# Designing a nanobody against a cyanobacterial acyltransferase

Target, an acyltransferase from Cyanobacteriota: MQTAQDKKLRYQICCEKLPLAVYREVAAHLRQVEGVETGLIPQQSQHFDYTQSQVGGLWVEYSEQVNPGARQQVDRILAYYSDRFGPWEPS

Starting nanobody (each chain is numbered sequentially): QVQLQQSGGGLVQAGGSLRLSCAASGRTLSVLIIGWFRQAPGKEREFVGGIKWSSGGTTYADSVRGRFTISRDDAKATVYLQMNSLKPEDTAVYYCATISAFITDYSAEYASIWGQGTQVTVSS

The predicted pose of the binder on its target:
Amino acid sequence: MQTAQDKKLRYQICCEKLPLAVYREVAAHLRQVEGVETGLIPQQSQHFDYTQSQVGGLWVEYSEQVNPGARQQVDRILAYYSDRFGPWEPS
Amino acid sequence: QVQLQQSGGGLVQAGGSLRLSCAASGRTLSVLIIGWFRQAPGKEREFVGGIKWSSGGTTYADSVRGRFTISRDDAKATVYLQMNSLKPEDTAVYYCATISAFITDYSAEYASIWGQGTQVTVSS
């Protein structure tokens, strides 16, 4: 039987020097959006650096049935933090 | 909340040019791509090209590369689609729409907010 290919929209982003506490706050806000899952990505440096956050970013994943409103709300949350802490970049 | 208002369009002969405009407003633009899509009768909406608001970086579908150019005017918060060397197969309703800047799949199903659409008709 051919399984319909499950298509999950997912991306990973980071914000330079964003503190762990702020990453956790962002993730908490994102999780409240219906149809959205998120988590923190550990820092994956080959060189130890005391000045780097222990978090290298976060991932965002939308369920297949999530509506445009959820994507808009996620974008609104991300823009709020970008305005205060600097740009999000793909990672 | 982002809102998109389109202008431009019309009837033009093959080989001609048109410019479409998409005026955008809202505080989330910095994390968005403004994309252009088109829908010919009986077909699905297809991605034409887009511009990342934060960087101005552009991307184009193969079918229009080299003929269409996307630009923006930051002061007017407006994105333009300059269409040159138009062909009858470019006939469609053209839409601007928003996509989250981090989504790499430009299918219409991932667009969130749509402009109202404008007809472009290219005659032989």

All structures and effects on binding described here come from computational prediction, not from laboratory measurement.

## Candidate 1: G57S

In complex with the target, the G57S variant is predicted to be essentially affinity-neutral. Binder position 57 lies in CDR2 and makes no steady contact with the target as either glycine or serine. The added hydroxyl apparently has nothing on the target to engage or obstruct, and the starting design remains the current lead.

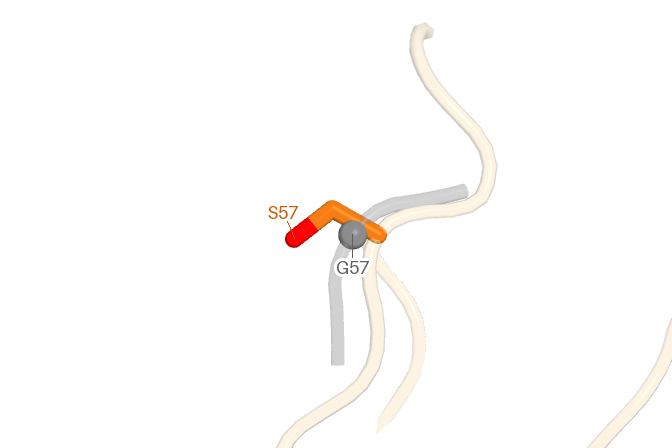
Close-up of G57S, with the old side chain in gray and the new one in orange; target residues, blue in the close-ups, are too distant to appear here. In every panel, a dashed line is a polar contact in that particular model; the text counts only contacts that most of the models share.

## Candidate 2: S30F

If the binder carries S30F, it is expected to bind much less strongly than the current lead. S30, in CDR1, only grazes the target's helical residues A79 and D83. With phenylalanine there, the model cannot place the binder with confidence. A light contact need not mean spare room: the ring may crowd the helix or sit poorly beside the charged aspartate. Serine stays.

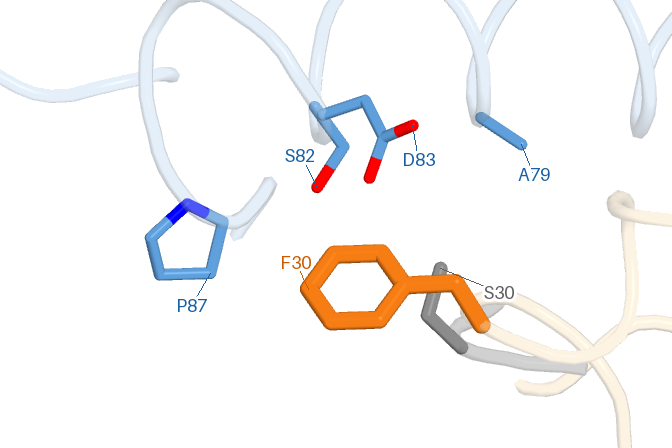
S30F with target residues A79, S82, D83 and P87.

## Candidate 3: S112Q

The modelled affinity of the S112Q variant is lower than that of the current lead. S112, in CDR3, rests against the target's Q72, and the longer glutamine reaches R71 as well. Elsewhere, however, binder L32 leaves target D75, binder I113 leaves target Q72, and the backbone hydrogen bond between binder E109 and target R71 disappears. The extra reach seems to cost the surrounding fit, so the mutation is dropped.

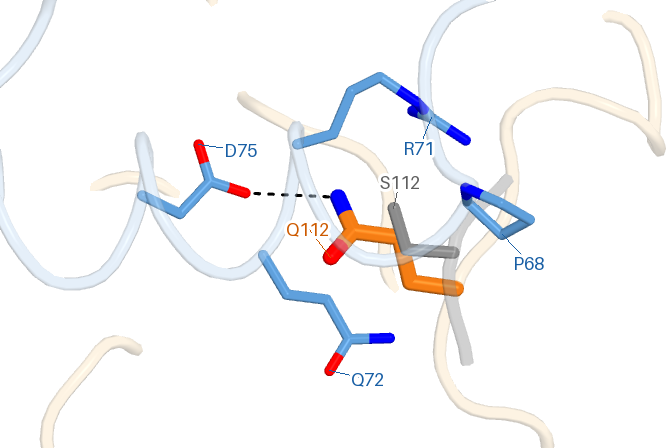
S112Q with target residues P68, R71, Q72 and D75.

## Candidate 4: S100R

Relative to the current lead, S100R is predicted to make the nanobody a far poorer binder. S100, in CDR3, forms a hydrogen bond with D75 on the target helix. Arginine could in principle form a salt bridge with that aspartate, yet the variant has no reliable docked structure. A site that suits a short hydroxyl probably lacks space for so long a side chain, whatever its charge. S100 is retained.

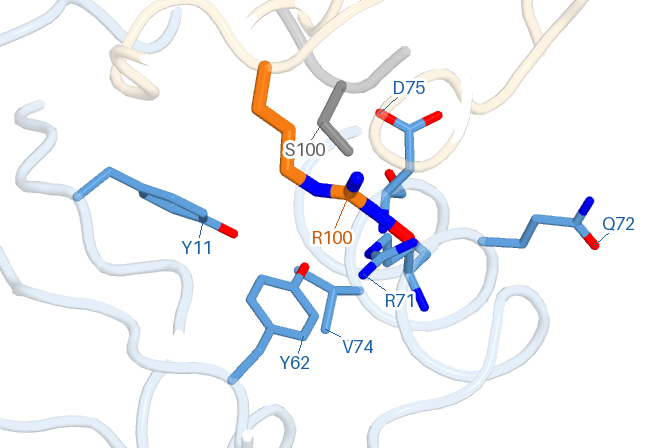
S100R with target residues including Y11, R71, V74 and D75.

## Candidate 5: L32R

In the L32R variant, computed recognition of the target is much poorer than in the current lead. L32, in CDR1, packs against the same target residue, D75, and arginine leaves the binder's position uncertain. Having an acidic neighbor is again not enough to justify a positive charge. The leucine may supply a compact packing surface that flexible arginine cannot, and it is kept.

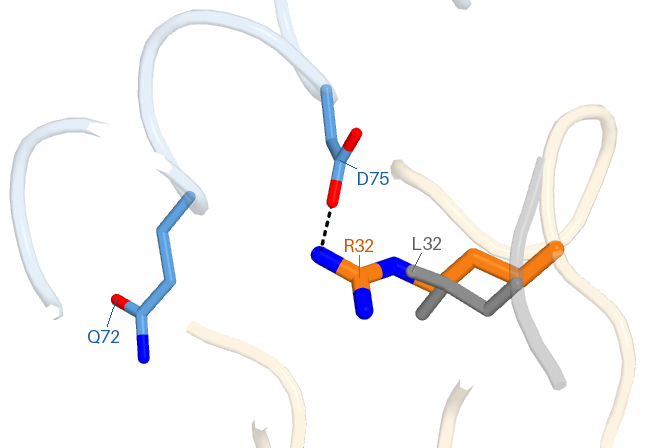
L32R with target residues Q72 and D75.

## Candidate 6: Y110Q

Following Y110Q, predicted binding falls below that of the current lead. Y110, in CDR3, lies against L9 on a target strand. Glutamine still touches L9, but the neighboring binder residue E109 loses its backbone hydrogen bond with target R71. The aromatic ring plausibly both covers the leucine and steadies this stretch of the loop. The lead is unchanged.

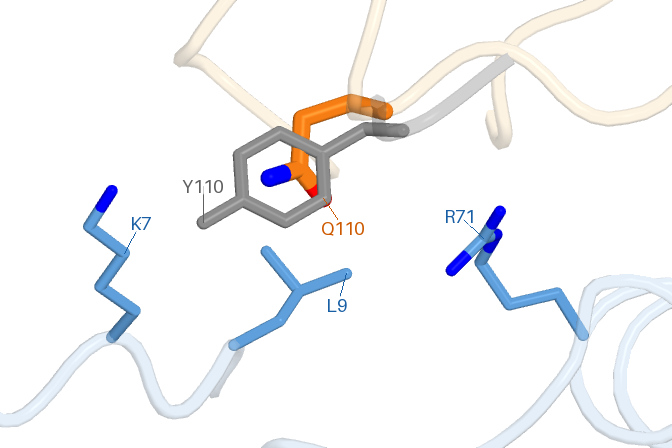
Y110Q with target residues K7, L9 and R71.

## Candidate 7: V31A

For the modelled complex, V31A is a strongly affinity-reducing change from the current lead. V31, in CDR1, nestles against the target helix at D75, L78 and A79. Alanine removes both methyl branches, and no convincing binding arrangement emerges. Those branches likely fill a small, largely nonpolar hollow on the helix, so valine remains.

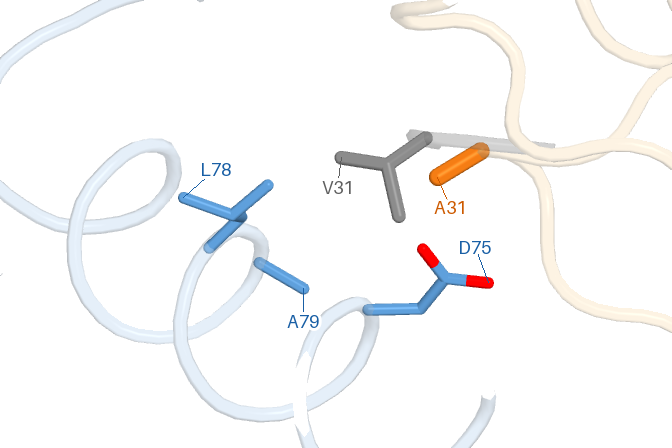
V31A with target residues D75, L78 and A79.

## Candidate 8: F102Y

With F102Y, the binder is expected to hold the target less strongly than the current lead does. F102, in CDR3, occupies a hydrophobic patch formed by the target's strand residues Y11 and I13, helix residue L78, and loop residues W88 and P90. Tyrosine keeps these contacts except for P90. Its hydroxyl may be awkward to accommodate in such nonpolar surroundings, and the mutation is set aside.

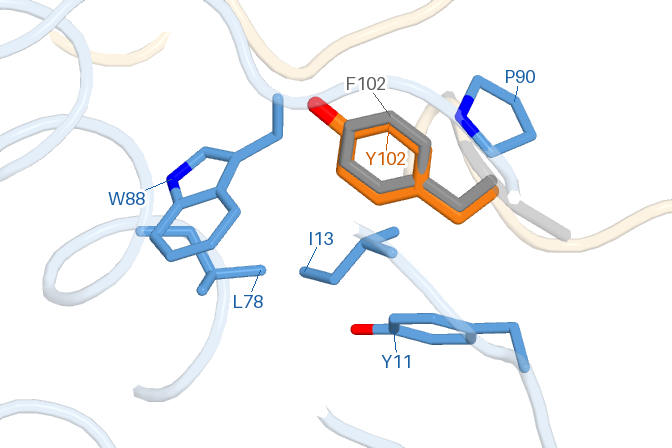
F102Y with target residues Y11, I13, L78, W88 and P90.

## Candidate 9: F102I

The F102I variant's predicted affinity is far below the current lead's. Where phenylalanine spans the target patch from Y11 and I13 to L78, W88 and P90, isoleucine yields no trustworthy complex. Hydrophobicity alone seems insufficient: a shorter, branched side chain cannot offer the broad, flat face of a ring. F102 stays.

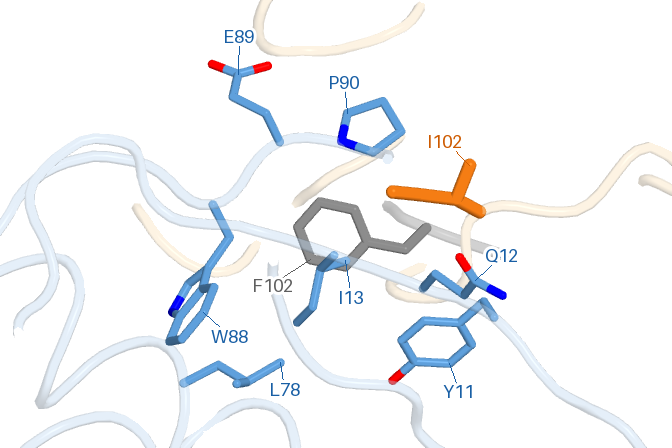
F102I with target residues including Y11, I13, L78, W88 and P90.

## Candidate 10: Y110S

Compared with the current lead, Y110S gives a poorer binder in the prediction. Serine gives up the tyrosine's packing against target L9 and merely brushes target R71. Together with Y110Q, this suggests that the ring contributes something these smaller polar side chains cannot replace. Tyrosine is kept.

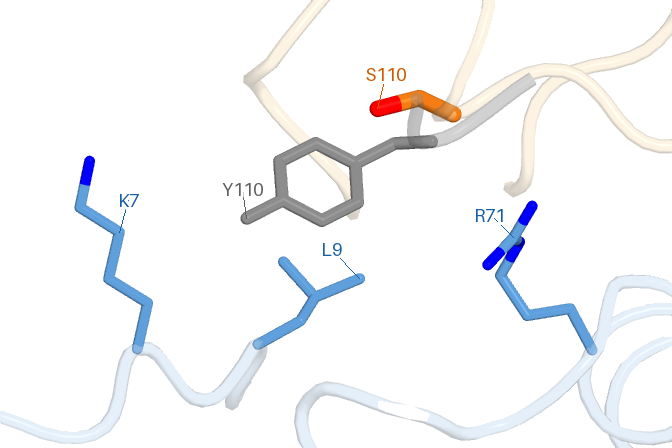
Y110S with target residues K7, L9 and R71.

## Candidate 11: A111V

In the A111V variant, modelled recognition of the target is better than in the current lead. This CDR3 position forms a backbone hydrogen bond with target R71 both before and after the mutation, while binder S112 loses its packing against target Q72. The contacts therefore do not explain the gain. One possibility is that valine, which branches close to the backbone, restricts the loop to a favorable shape. The A111V variant becomes the current lead.

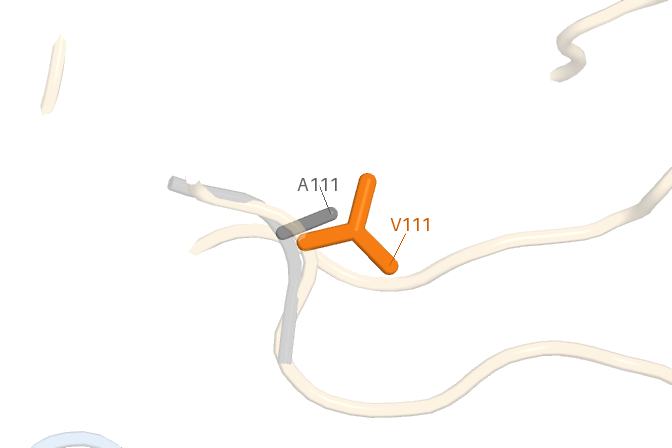
Close-up of A111V, with no target residue near enough to be drawn.

## Candidate 12: V31L

Following V31L, computed binding is greatly reduced relative to the new lead. Valine still sits against the target's D75, L78 and A79, whereas the leucine variant cannot be docked with any certainty. Leucine is nonpolar too, but it is longer and branches farther out. Since alanine also fares badly, the site appears to select for a particular size and shape. The lead keeps V31.

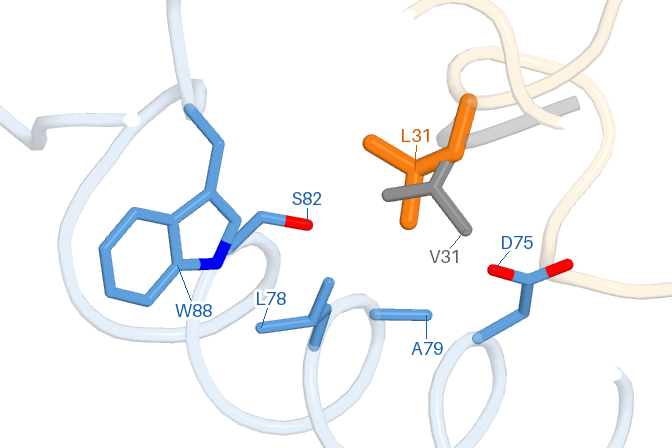
V31L with target residues D75, L78, A79, S82 and W88.

## Candidate 13: F102I with V111 in place

On the current lead, F102I is predicted to be a sharply affinity-reducing change. In this background, phenylalanine contacts the target's Y11, I13, W88 and P90, and isoleucine again leaves the binding mode unresolved. Whatever V111 contributes, it does not appear to compensate for the missing ring. The mutation is discarded.

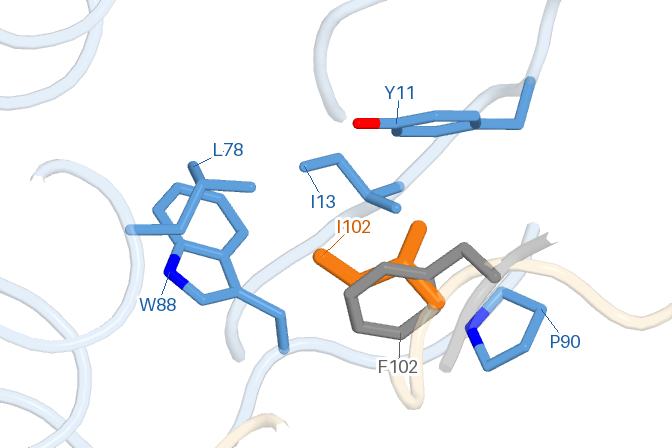
F102I in the A111V background, with target residues Y11, I13, L78, W88 and P90.

## Candidate 14: S100Q

Given S100Q, the binder should, by prediction, bind far less strongly than the current lead. Glutamine can donate hydrogen bonds, as serine does to target D75, but the model finds no dependable placement for this variant. Neutral glutamine and charged arginine share this result, which points to length as the likely problem. Serine remains.

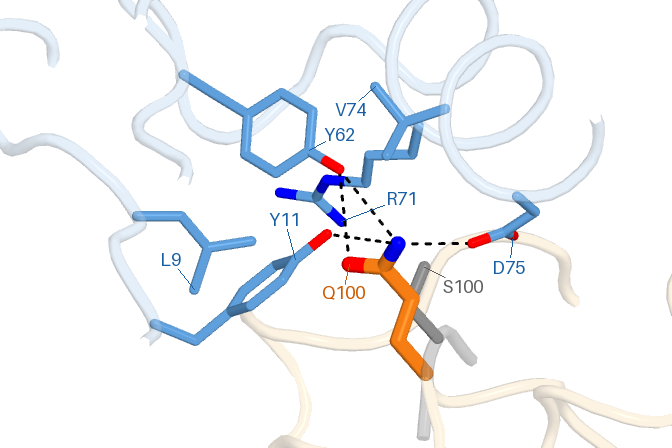
S100Q with target residues including L9, Y11, R71 and D75.

## Candidate 15: I33T

The computed affinity of the I33T variant is higher than that of the current lead. Neither isoleucine nor threonine at this CDR1 position has a persistent contact with the target, although binder S112 regains its packing against target Q72. The benefit is presumably indirect. A smaller, more polar side chain next to binder V31 and L32 may let the loops settle differently, but the contacts do not establish this. I33T joins A111V in the current lead.

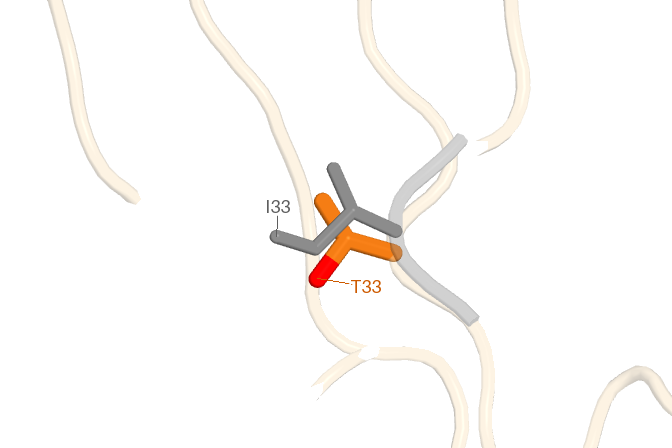
Close-up of I33T, with no target residue within drawing distance.

## Candidate 16: F102I with T33 and V111 in place

Relative to this updated lead, F102I is expected to produce a much poorer binder. Phenylalanine now packs against the target's Y11, I13, L78 and W88, and its replacement once more gives no credible complex. The ring's contacts with target L78 and P90 vary between leads, so its overall fit probably matters more than either contact. F102 is preserved.

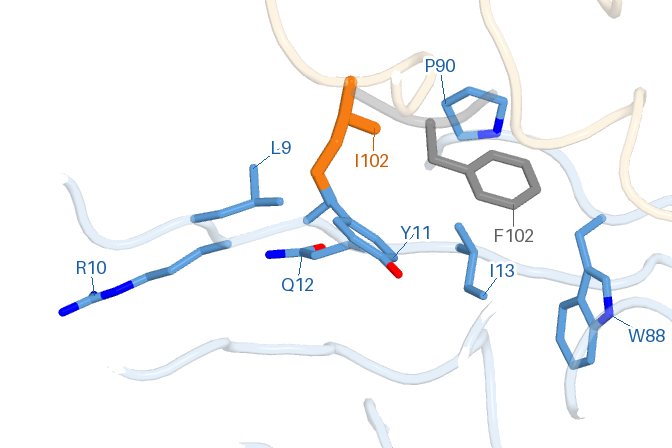
F102I in the I33T/A111V background, with target residues including Y11, I13, W88 and P90.

## Candidate 17: V31I

In the V31I variant, predicted recognition is far poorer than in the current lead. Isoleucine keeps valine's contacts with target D75 and A79 but loses L78. Binder L32 also comes away from target D75, while binder S112 gains a backbone hydrogen bond with target Q72. Even one extra carbon seems to disturb how CDR1 sits on the helix, and the new bond does not make up for it. Valine stays.

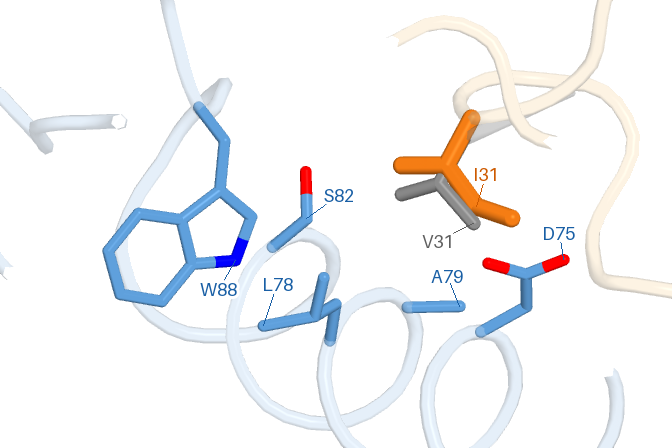
V31I with target residues D75, L78, A79, S82 and W88.

## Candidate 18: I103Y

Following I103Y, modelled binding drops far below that of the current lead. I103, in CDR3, packs against the target's strand residues L9 and Y11, and so does tyrosine. Elsewhere, binder F102 loses target L78, binder S112 loses target Q72, and binder V111 loses its backbone hydrogen bond with target R71. Framework residue Q1 of the binder does gain a backbone hydrogen bond with target Q72. The bulkier ring probably shifts CDR3 away from the helix, and the mutation is not adopted.

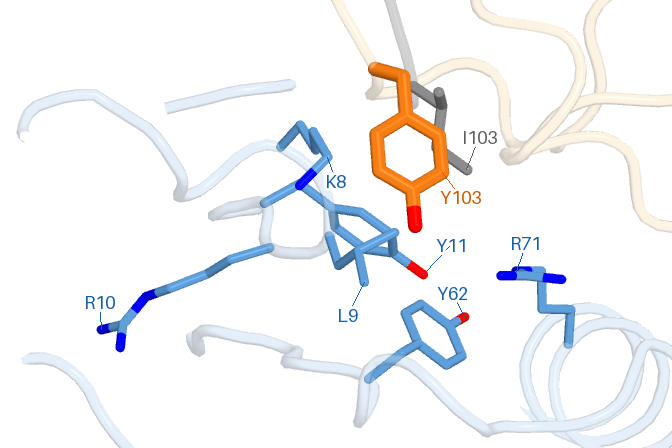
I103Y with target residues including L9, Y11, Y62 and R71.

## Candidate 19: F102R

In the predicted complex, F102R is a heavily affinity-reducing change from the current lead. It replaces the ring lying against target Y11, I13, L78 and W88 with a flexible, charged side chain, and no well-defined binding geometry results. Burying a charge in this hydrophobic patch is likely to be costly. The lead stands.

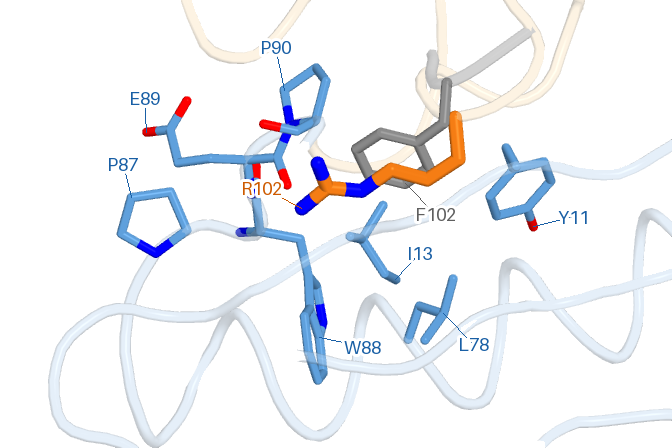
F102R laid onto the earlier design's pose, with target residues including Y11, I13, L78 and W88.

## The final design

The best design overall is I33T/A111V: QVQLQQSGGGLVQAGGSLRLSCAASGRTLSVLTIGWFRQAPGKEREFVGGIKWSSGGTTYADSVRGRFTISRDDAKATVYLQMNSLKPEDTAVYYCATISAFITDYSAEYVSIWGQGTQVTVSS

Its interface is modelled with confidence, and it is predicted to bind far better than the starting nanobody. Each mutation improves the prediction when added, although neither creates a new side-chain contact of its own with the target.

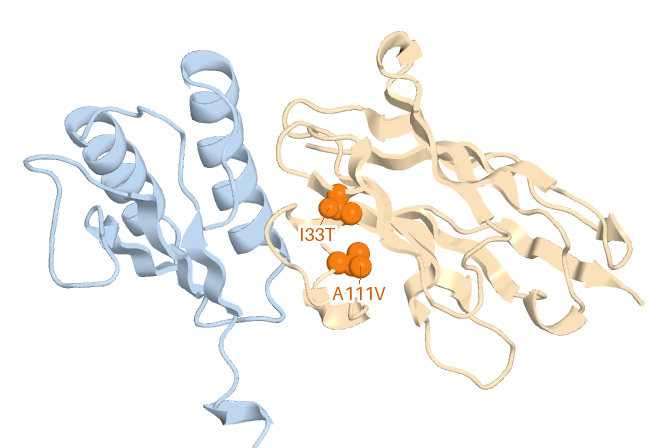
The final complex, with the target in pale blue, the binder in pale orange and the side chains of T33 and V111 as orange spheres.

## What the predictions favor for this target

The predictions favor a binder that covers the target's hydrophobic patch while fitting closely along the helix that runs through R71 to A79. On the patch, binder position 102 needs phenylalanine against target Y11, I13, L78 and W88. Tyrosine carries a penalty, and isoleucine or arginine a much larger one. The target strand suits isoleucine at binder position 103, against L9 and Y11, and an aromatic ring at binder position 110, against L9.

Along the helix, the preference is for compact, closely fitted side chains. Binder V31 meets target D75, L78 and A79, and both smaller and larger replacements fare badly. Binder S100 supplies a short hydrogen-bonding group for target D75, binder L32 packs on the same aspartate, and binder S112 lies against target Q72. Binder T28, on target R76 and A79, and binder I113, on target Q72, also contribute contacts, but their preferences are untested. Valine at binder position 111 and threonine at 33 are favored, probably for their effects on loop shape.

Avoid adding bulk at binder positions 30, 31, 100, 103 and 112, removing the rings at 102 and 110, or introducing arginine at 32 or 100 simply because target D75 is nearby. In these models, an extra contact is of little use when it unsettles the fit around it.